Improving a minibinder against a Pseudodesulfovibrio STAS domain

The target is a STAS domain-containing protein from Pseudodesulfovibrio, possibly one domain of a longer chain. Its site is a largely helical surface that mixes charged, aromatic and small side chains.

Target sequence: MTASVSIMPCADHLRVTVVGDIRSIDEIIHFSTRYRAAARQYGLRGILLDYRRAVFHLDYHDLLELAEYAADRHFQLDGLRLAALCAPEHLAQHRRYETIAANRSTAYLVFTDETEAMDRLSAS

The starting binder, 91 residues long: SYAFIYFDLSESLVNFADEVAKSDPELAADFWKIYNKYDAELDVDTSEEEVIDKFKEMYEDMMKISDDPEINKELQDLYDEAEEMKKELNQ

A model of the two together, with the target as the first chain:
Amino acid sequence: MTASVSIMPCADHLRVTVVGDIRSIDEIIHFSTRYRAAARQYGLRGILLDYRRAVFHLDYHDLLELAEYAADRHFQLDGLRLAALCAPEHLAQHRRYETIAANRSTAYLVFTDETEAMDRLSAS
Amino acid sequence: SYAFIYFDLSESLVNFADEVAKSDPELAADFWKIYNKYDAELDVDTSEEEVIDKFKEMYEDMMKISDDPEINKELQDLYDEAEEMKKELNQ
């Protein structure tokens, strides 16, 4: 994996920062398994996914497979809230995955503004 | 793929650690230390067999620090499930 992934527990959320190129869904499953385990370890329910310096080289089949993986593992039942941050120039790509995931009853909410993302995590 | 196996094994162990934390939070914290030690050795290039073997080693180390028969039975059950998964890979 050529991207670096940092997982930092904060007082009320887990901050995950990804920098570099992600070229497969296996890389995403790998680091998401880690951050989900870390959230459980620290008793944190909110996860901020900072993808502002990440580039996802995924095609449509990759996005479908990732969305089916999330649905098959019932991620909506785990009690976690996720908010993604992306660079404005990549928003359309992240919105495409947001739609594909929503069609399979999985929430993926992406923002370009950190305050809006944090508001998503603190909603009750 | 390796990533799906890694997720399934991780989720099973994490769920177990959460149950332990309800009655023995100090033991659960020790289990998390063991988990983090072995997890640091894994990446996307790790073979499916090696991922399974790492989780079996985790369960063994966790059994060494627990003297609770019910907890150790659950750890042994997880170990046995991982061993069956490994046998299926080799068929």
């Amino acid at each position: 994996m050529t991207a670096s992934v940092s997982i930092m527990p904060c007082a009320d959320h887990l901050r995950v920062t990804v920098v570099g190129d992600i070229r497969s869904i296996d890389e995403i499953i790998h680091f998401s398994t880690r951050y989900r385990a870390a959230a459980r370890q620290y008793g944190l329910r909110g996860i901020l996914l900072d993808y502002r310096r990440a580039v996802f080289h995924l095609d449509y089949h990759d996005l479908l497979e990732l969305a089916e993986y999330a649905a098959d593992r019932h991620f909506q039942l785990d009690g976690l809230r996720l908010a993604a941050l992306c660079a404005p120039e990549h928003l359309a790509q992240h919105r495409r995955y947001e739609t594909i995931a929503a069609n399979r009853s999985t929430a993926y909410l992406v923002f370009t503004d950190e305050t809006e993302a944090m508001d998503r995590l603190s909603a009750s | 793929s390796y990533a799906f196996i890694y997720f399934d094994l991780s989720e099973s162990l994490v769920n177990f650690a959460d149950e332990v934390a309800k009655s023995d939070p100090e033991l659960a914290a020790d289990f998390w230390k063991i988990y983090n030690k072995y997890d640091a050795e894994l990446d996307v290039d790790t073979s499916e067999e090696e991922v399974i073997d790492k989780f079996k080693e985790m369960y063994e180390d966790m059994m060494k620090i627990s003297d609770d028969p019910e907890i150790n039975k659950e750890l042994q059950d997880l170990y046995d499930e991982a061993e069956e998964m490994k046998k299926e890979l080799n068929q």

The binder's first helix lies along the target's Asp26, Ile29, His30, Thr33, Ala37 and Arg40, and also reaches Tyr69, Arg73 and Phe75. Its second helix and the following loop meet Glu27, Arg34 and Gln41. All structures and binding outcomes here are computational estimates, and none has been measured. Each mutant is built from the best design so far and compared with it.

We begin with two changes to the binder: asparagine in place of Ser10 and methionine in place of Asp43. The predicted outcome is a large decline in binding. Ser10 only grazes the target's Thr33 and Ala37, and Asp43 its His30. The mutant cannot be placed reliably on the target, so crowding by the larger side chains is only a guess.

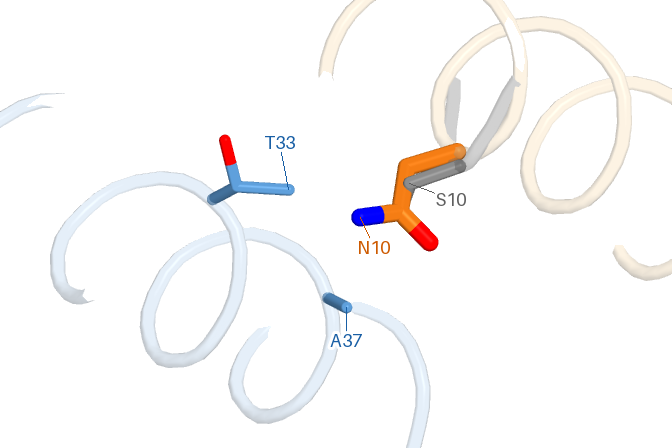
Asparagine in place of Ser10, overlaid on the earlier pose near Thr33 and Ala37, with the old side chain gray, the new one orange and target residues blue. Each close-up shows one of several predicted models, with close polar atoms joined by dashes; the text counts only contacts that most of the models share.

With alanine in place of Ser1 and glutamate in place of Asp39, the design is expected to be an inferior binder. Position 1 stays marginal. Glu39 still touches the target's Arg34 but loses the salt bridge, and the binder's Leu42 loses its backbone hydrogen bond to that arginine. Keeping a charge need not preserve its geometry.

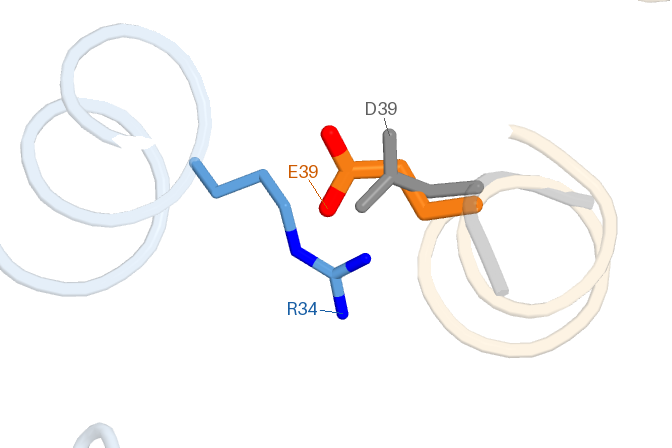
Glutamate in place of Asp39, beside the target's Arg34.

For a mutant with serine in place of Ala3, histidine in place of Asn15 and asparagine in place of Asp43, affinity is estimated to be far lower. Ala3 rests against the target's Asp26 and Ile29, and Asn15 hydrogen bonds to its Arg40. No dependable pose emerges to show which mutation does the harm.

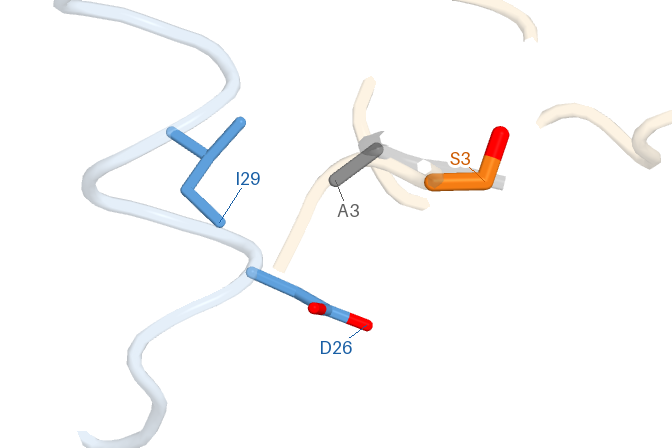
Serine in place of Ala3, overlaid on the earlier pose near the target's Asp26 and Ile29.

Aspartate in place of Asn15, with glutamine in place of Asp18, is predicted to make a tighter binder. These first-helix positions trade roles at the target's Arg40: position 15 goes from hydrogen bond to salt bridge, while position 18 gives up its salt bridge to hydrogen bond and lie against the arginine. The charge may be better placed at 15. Although the binder's Trp32 loses touch with Ala37, this becomes the best design so far.

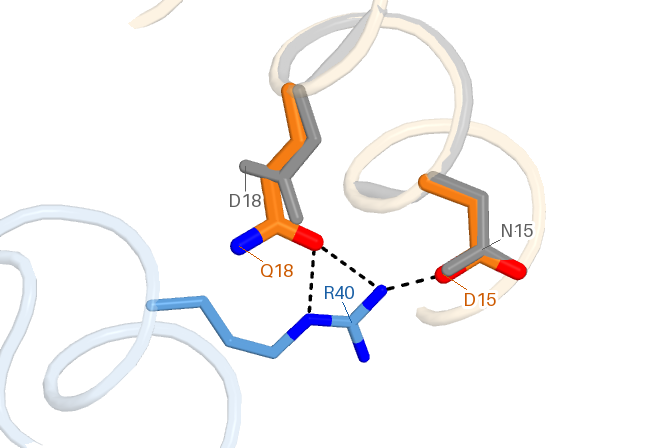
Aspartate in place of Asn15 and glutamine in place of Asp18, around the target's Arg40.

Next the binder receives glutamate in place of Asp8 and threonine in place of Asp39. The computed outcome is a decline. Glu8 keeps the salt bridge to the target's Arg73, which the binder's Phe4 now also touches, but neutral Thr39 lets go of Arg34. That lost ion pair may contribute, though the two mutations are not separated.

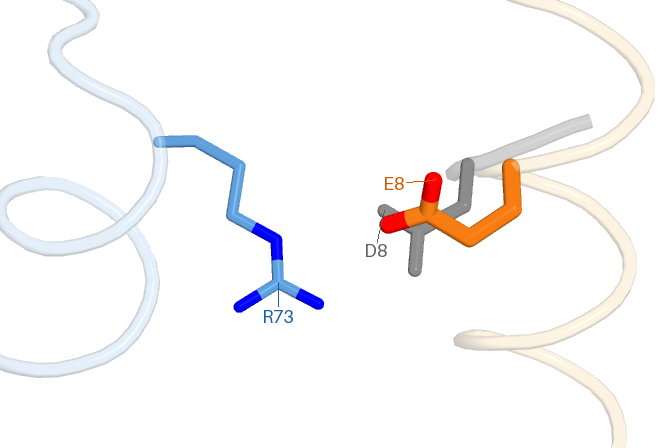
Glutamate in place of Asp8, beside the target's Arg73.

With tryptophan in place of Val14 and arginine in place of Val44, the design is predicted to be an equivalent binder. Trp14 extends valine's contact with Ala37 and Arg40 to the target's Thr33 and Arg36. Arg44 leaves Asp26 but forms a salt bridge with Glu27 and a hydrogen bond to the target's Thr2. A larger interface is not automatically a better one, and the valines stay.

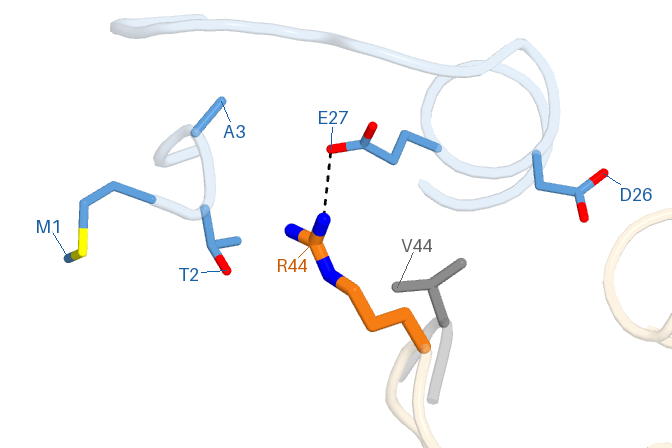
Arginine in place of Val44, near the target's Thr2, Asp26 and Glu27.

A mutant with phenylalanine in place of Tyr2, glycine in place of Ala3 and tyrosine in place of Phe7 has a higher estimated affinity. Phe2 gives up a hydrogen bond to the target's His30 but lies against both it and Asp26. Gly3 trades contact with Asp26 and Ile29 for a backbone hydrogen bond to Asp26, perhaps because losing the methyl lets the helix approach. Tyr7 keeps the old ring's neighbors, Thr33, Tyr69, Arg73 and Phe75. The binder's Ser1 also bonds to Asp26, and Trp32 regains Ala37. All three mutations share the credit and are carried forward.

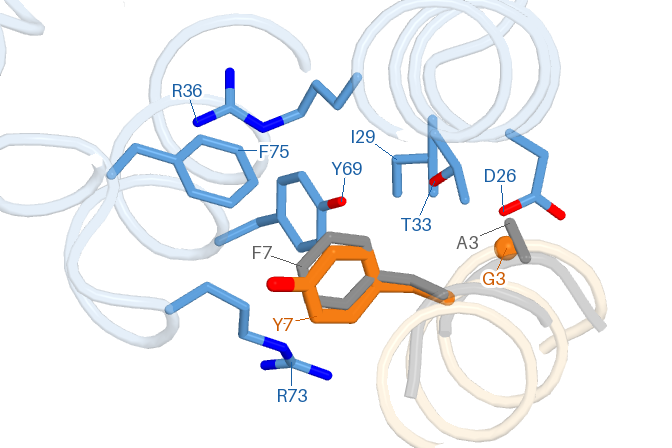
Glycine in place of Ala3 and tyrosine in place of Phe7, with the target's Asp26, Ile29, Thr33, Tyr69, Arg73 and Phe75.

Phenylalanine in place of Tyr6, glycine in place of Asp39 and lysine in place of Leu42 are expected to make a much looser binder. Beforehand, Tyr6 covers the target's His30 and Thr33, Asp39 pairs with Arg34, and Leu42's backbone bonds to His30. The mutant's pose is too uncertain to read, but removing an acid and adding a base near Arg34 is plausibly unfavorable.

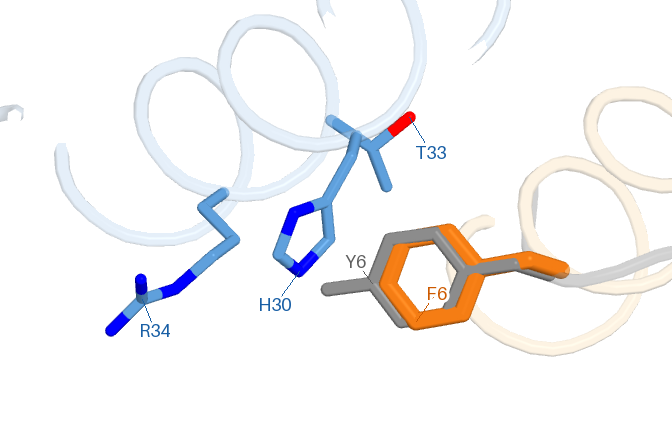
Phenylalanine in place of Tyr6, overlaid on the earlier pose near the target's His30, Thr33 and Arg34.

Now the binder takes leucine in place of Phe4, aspartate in place of Gln18 and glutamate in place of Val44. The predicted result is a steep decline. Leu4 keeps the target's Tyr69 but loses Ile29, and Asp18 restores a salt bridge to Arg40. Glu44 leaves Asp26 and hydrogen bonds to His30, but sits against Glu27, where like charges may repel.

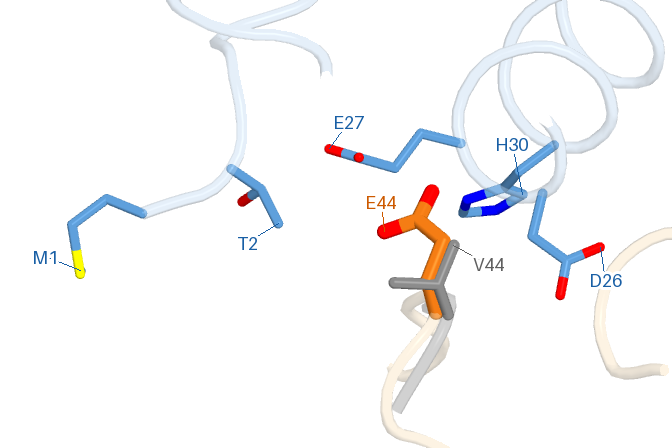
Glutamate in place of Val44, near the target's Asp26, Glu27 and His30.

With aspartate in place of Ala40 and lysine in place of Asp67, the binder is expected to perform about as before. Neither original residue holds the target. The new Asp40, on the second helix, forms a salt bridge with the target's Arg34, while Lys67 stays out of contact. Since Asp39 already serves that arginine, another acid may add little. Neither mutation is kept.

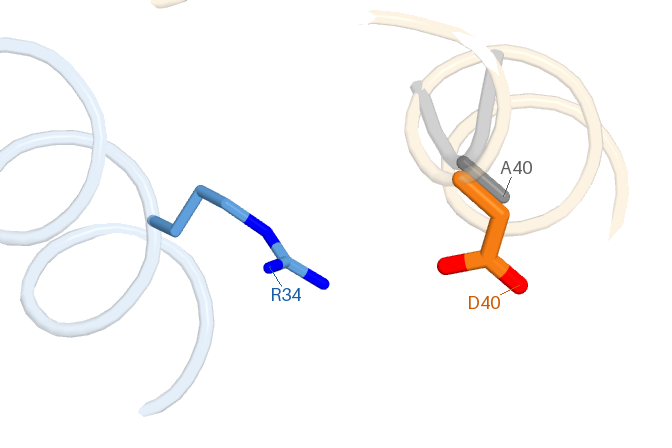
Aspartate in place of Ala40, beside the target's Arg34.

For tyrosine in place of Phe2 together with phenylalanine in place of Tyr6, the estimated affinity is far lower. Tyr2 recovers its hydrogen bond to the target's His30 and leaves Asp26. Phe6 keeps His30 and Thr33 and adds Arg34. These contacts do not explain so large a drop.

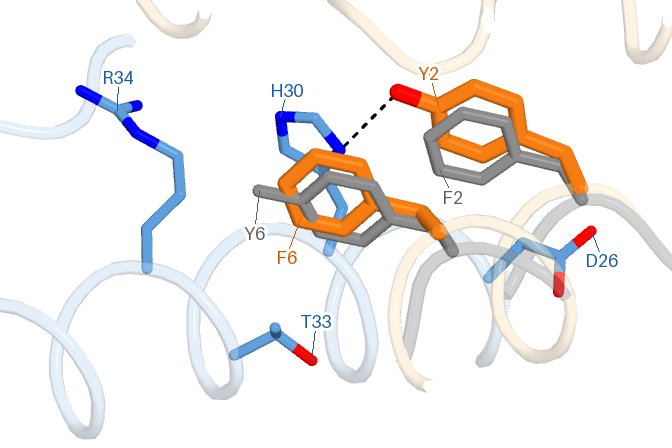
Tyrosine in place of Phe2 and phenylalanine in place of Tyr6, with the target's Asp26, His30, Thr33 and Arg34.

Tyrosine in place of Phe2, this time with methionine in place of Phe4, is predicted to leave binding neither tighter nor looser. Tyr2 again bonds to the target's His30, Met4 keeps Tyr69 but not Ile29, and the binder's Val44 slips from Asp26. The mutant is set aside, but Tyr2 appears tolerable here, which casts suspicion on the loss of Tyr6's hydroxyl in the previous one.

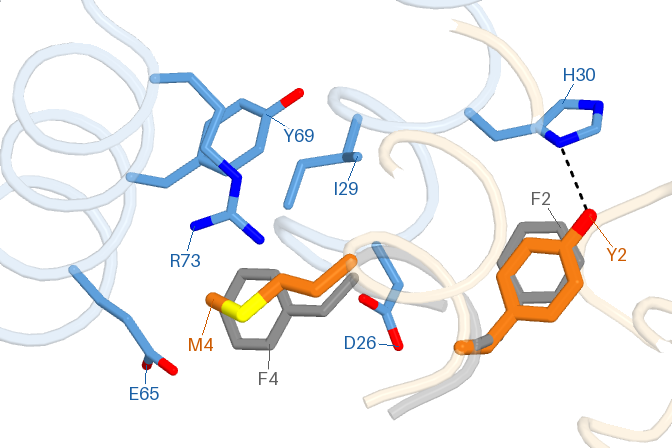
Tyrosine in place of Phe2 and methionine in place of Phe4, with the target's Asp26, Ile29, His30 and Tyr69.

The next changes are methionine in place of Asp15 and leucine in place of Tyr35. The modelled outcome is a decline. The salt bridge from position 15 to the target's Arg40 disappears, as does position 35's contact with Ala37. Neither hydrophobic replacement finds a lasting partner, which probably accounts for the loss.

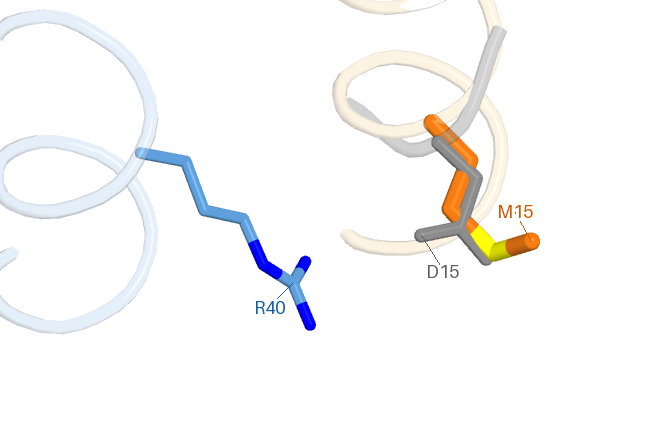
Methionine in place of Asp15, near the target's Arg40.

With methionine in place of Phe4 and alanine in place of Leu13, the design is predicted to be a superior binder. Met4 again holds the target's Tyr69 without Ile29, and position 13 has no persistent contact with the target either way, so the contacts leave the gain unexplained. Methionine brought no gain alongside Tyr2, so Ala13 may help indirectly, perhaps through the binder's own packing. Both mutations join the best design so far.

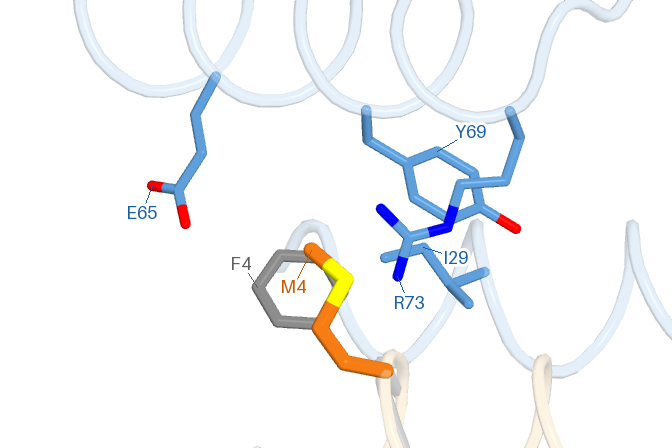
Methionine in place of Phe4, among the target's Ile29, Glu65, Tyr69 and Arg73.

A mutant with asparagine in place of Asp15 and threonine in place of Asp39 has an estimated affinity close to that of the best design so far. Asn15 holds the target's Arg40 by a hydrogen bond instead of a salt bridge, Thr39 releases Arg34, and the binder's Tyr35 settles against Ala37. Neither ion pair seems indispensable in this setting, but with nothing gained, the aspartates remain.

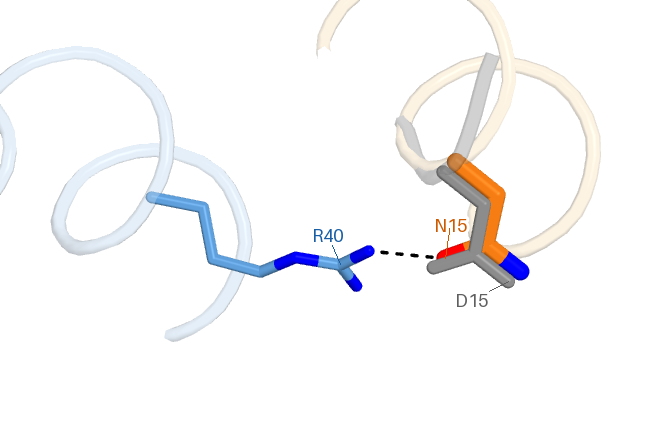
Asparagine in place of Asp15, beside the target's Arg40.

Phenylalanine in place of Tyr7, methionine in place of Val14 and lysine in place of Asp39 are expected to make a far looser binder. They alter the contacts with the target's Tyr69, Arg73 and Phe75, with Ala37 and Arg40, and with Arg34, respectively. No trustworthy pose is found. Earlier designs accommodate phenylalanine at 7 and a bulky residue at 14, so repulsion between Lys39 and Arg34 is a reasonable suspect.

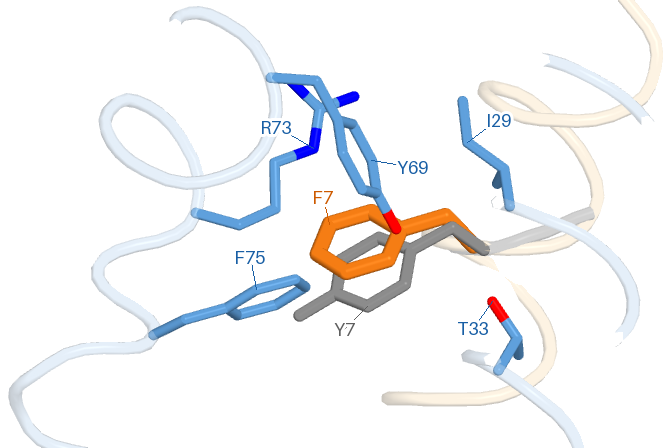
Phenylalanine in place of Tyr7, overlaid on the earlier pose near the target's Tyr69, Arg73 and Phe75.

Another mutant puts histidine in place of Tyr35 and aspartate in place of Leu42. The predicted outcome is a decline. Position 35 loses its light touch on the target's Ala37. Asp42 only brushes His30, without the former backbone hydrogen bond, and the binder's Val44 leaves Asp26 and Glu27, suggesting that the loop has shifted.

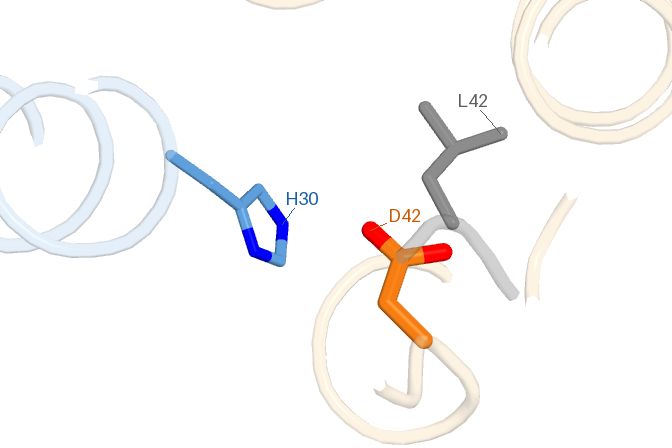
Aspartate in place of Leu42, near the target's His30.

The best design overall is the one that gained Met4 and Ala13, on top of Phe2, Gly3, Tyr7, Asp15 and Gln18. Its interface is modelled with confidence, and it is predicted to bind far better than the start.

Final sequence: SFGMIYYDLSESAVDFAQEVAKSDPELAADFWKIYNKYDAELDVDTSEEEVIDKFKEMYEDMMKISDDPEINKELQDLYDEAEEMKKELNQ

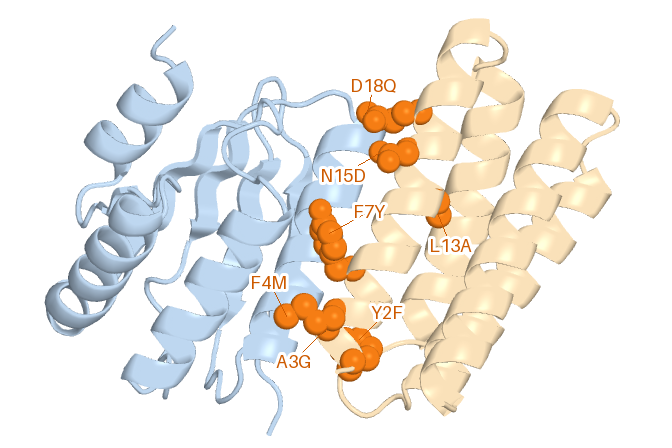
The final complex, with the target pale blue, the binder pale orange and side chains that differ from the start as orange spheres.

The predictions favor a binder whose first helix carries most of the interface. That means aromatic rings at 2 and 6 against the target's His30, preferably with tyrosine at 6, and glycine at 3 bonding to Asp26. Met4 and Tyr7 meet the target's Tyr69, with Tyr7 also reaching Arg73 and Phe75. Valine suffices at 14, over Ala37, and alanine suits position 13, away from the interface.

The target's arginines are well served by acidic and polar partners: Asp8 for Arg73, Glu11, Asp15 and Gln18 for Arg40, and Asp39 for Arg34. The binder's Trp32 and Asn36 engage Gln41, while Leu42 and Val44 hold the loop against His30, Asp26 and Glu27.

Although they come from combined mutations, the predictions argue against positive charge near Arg34, acids at 42 or 44, removing Tyr6's hydroxyl, and replacing Tyr35 or Asp43. They give no reason to add bulk or salt bridges merely to enlarge the interface.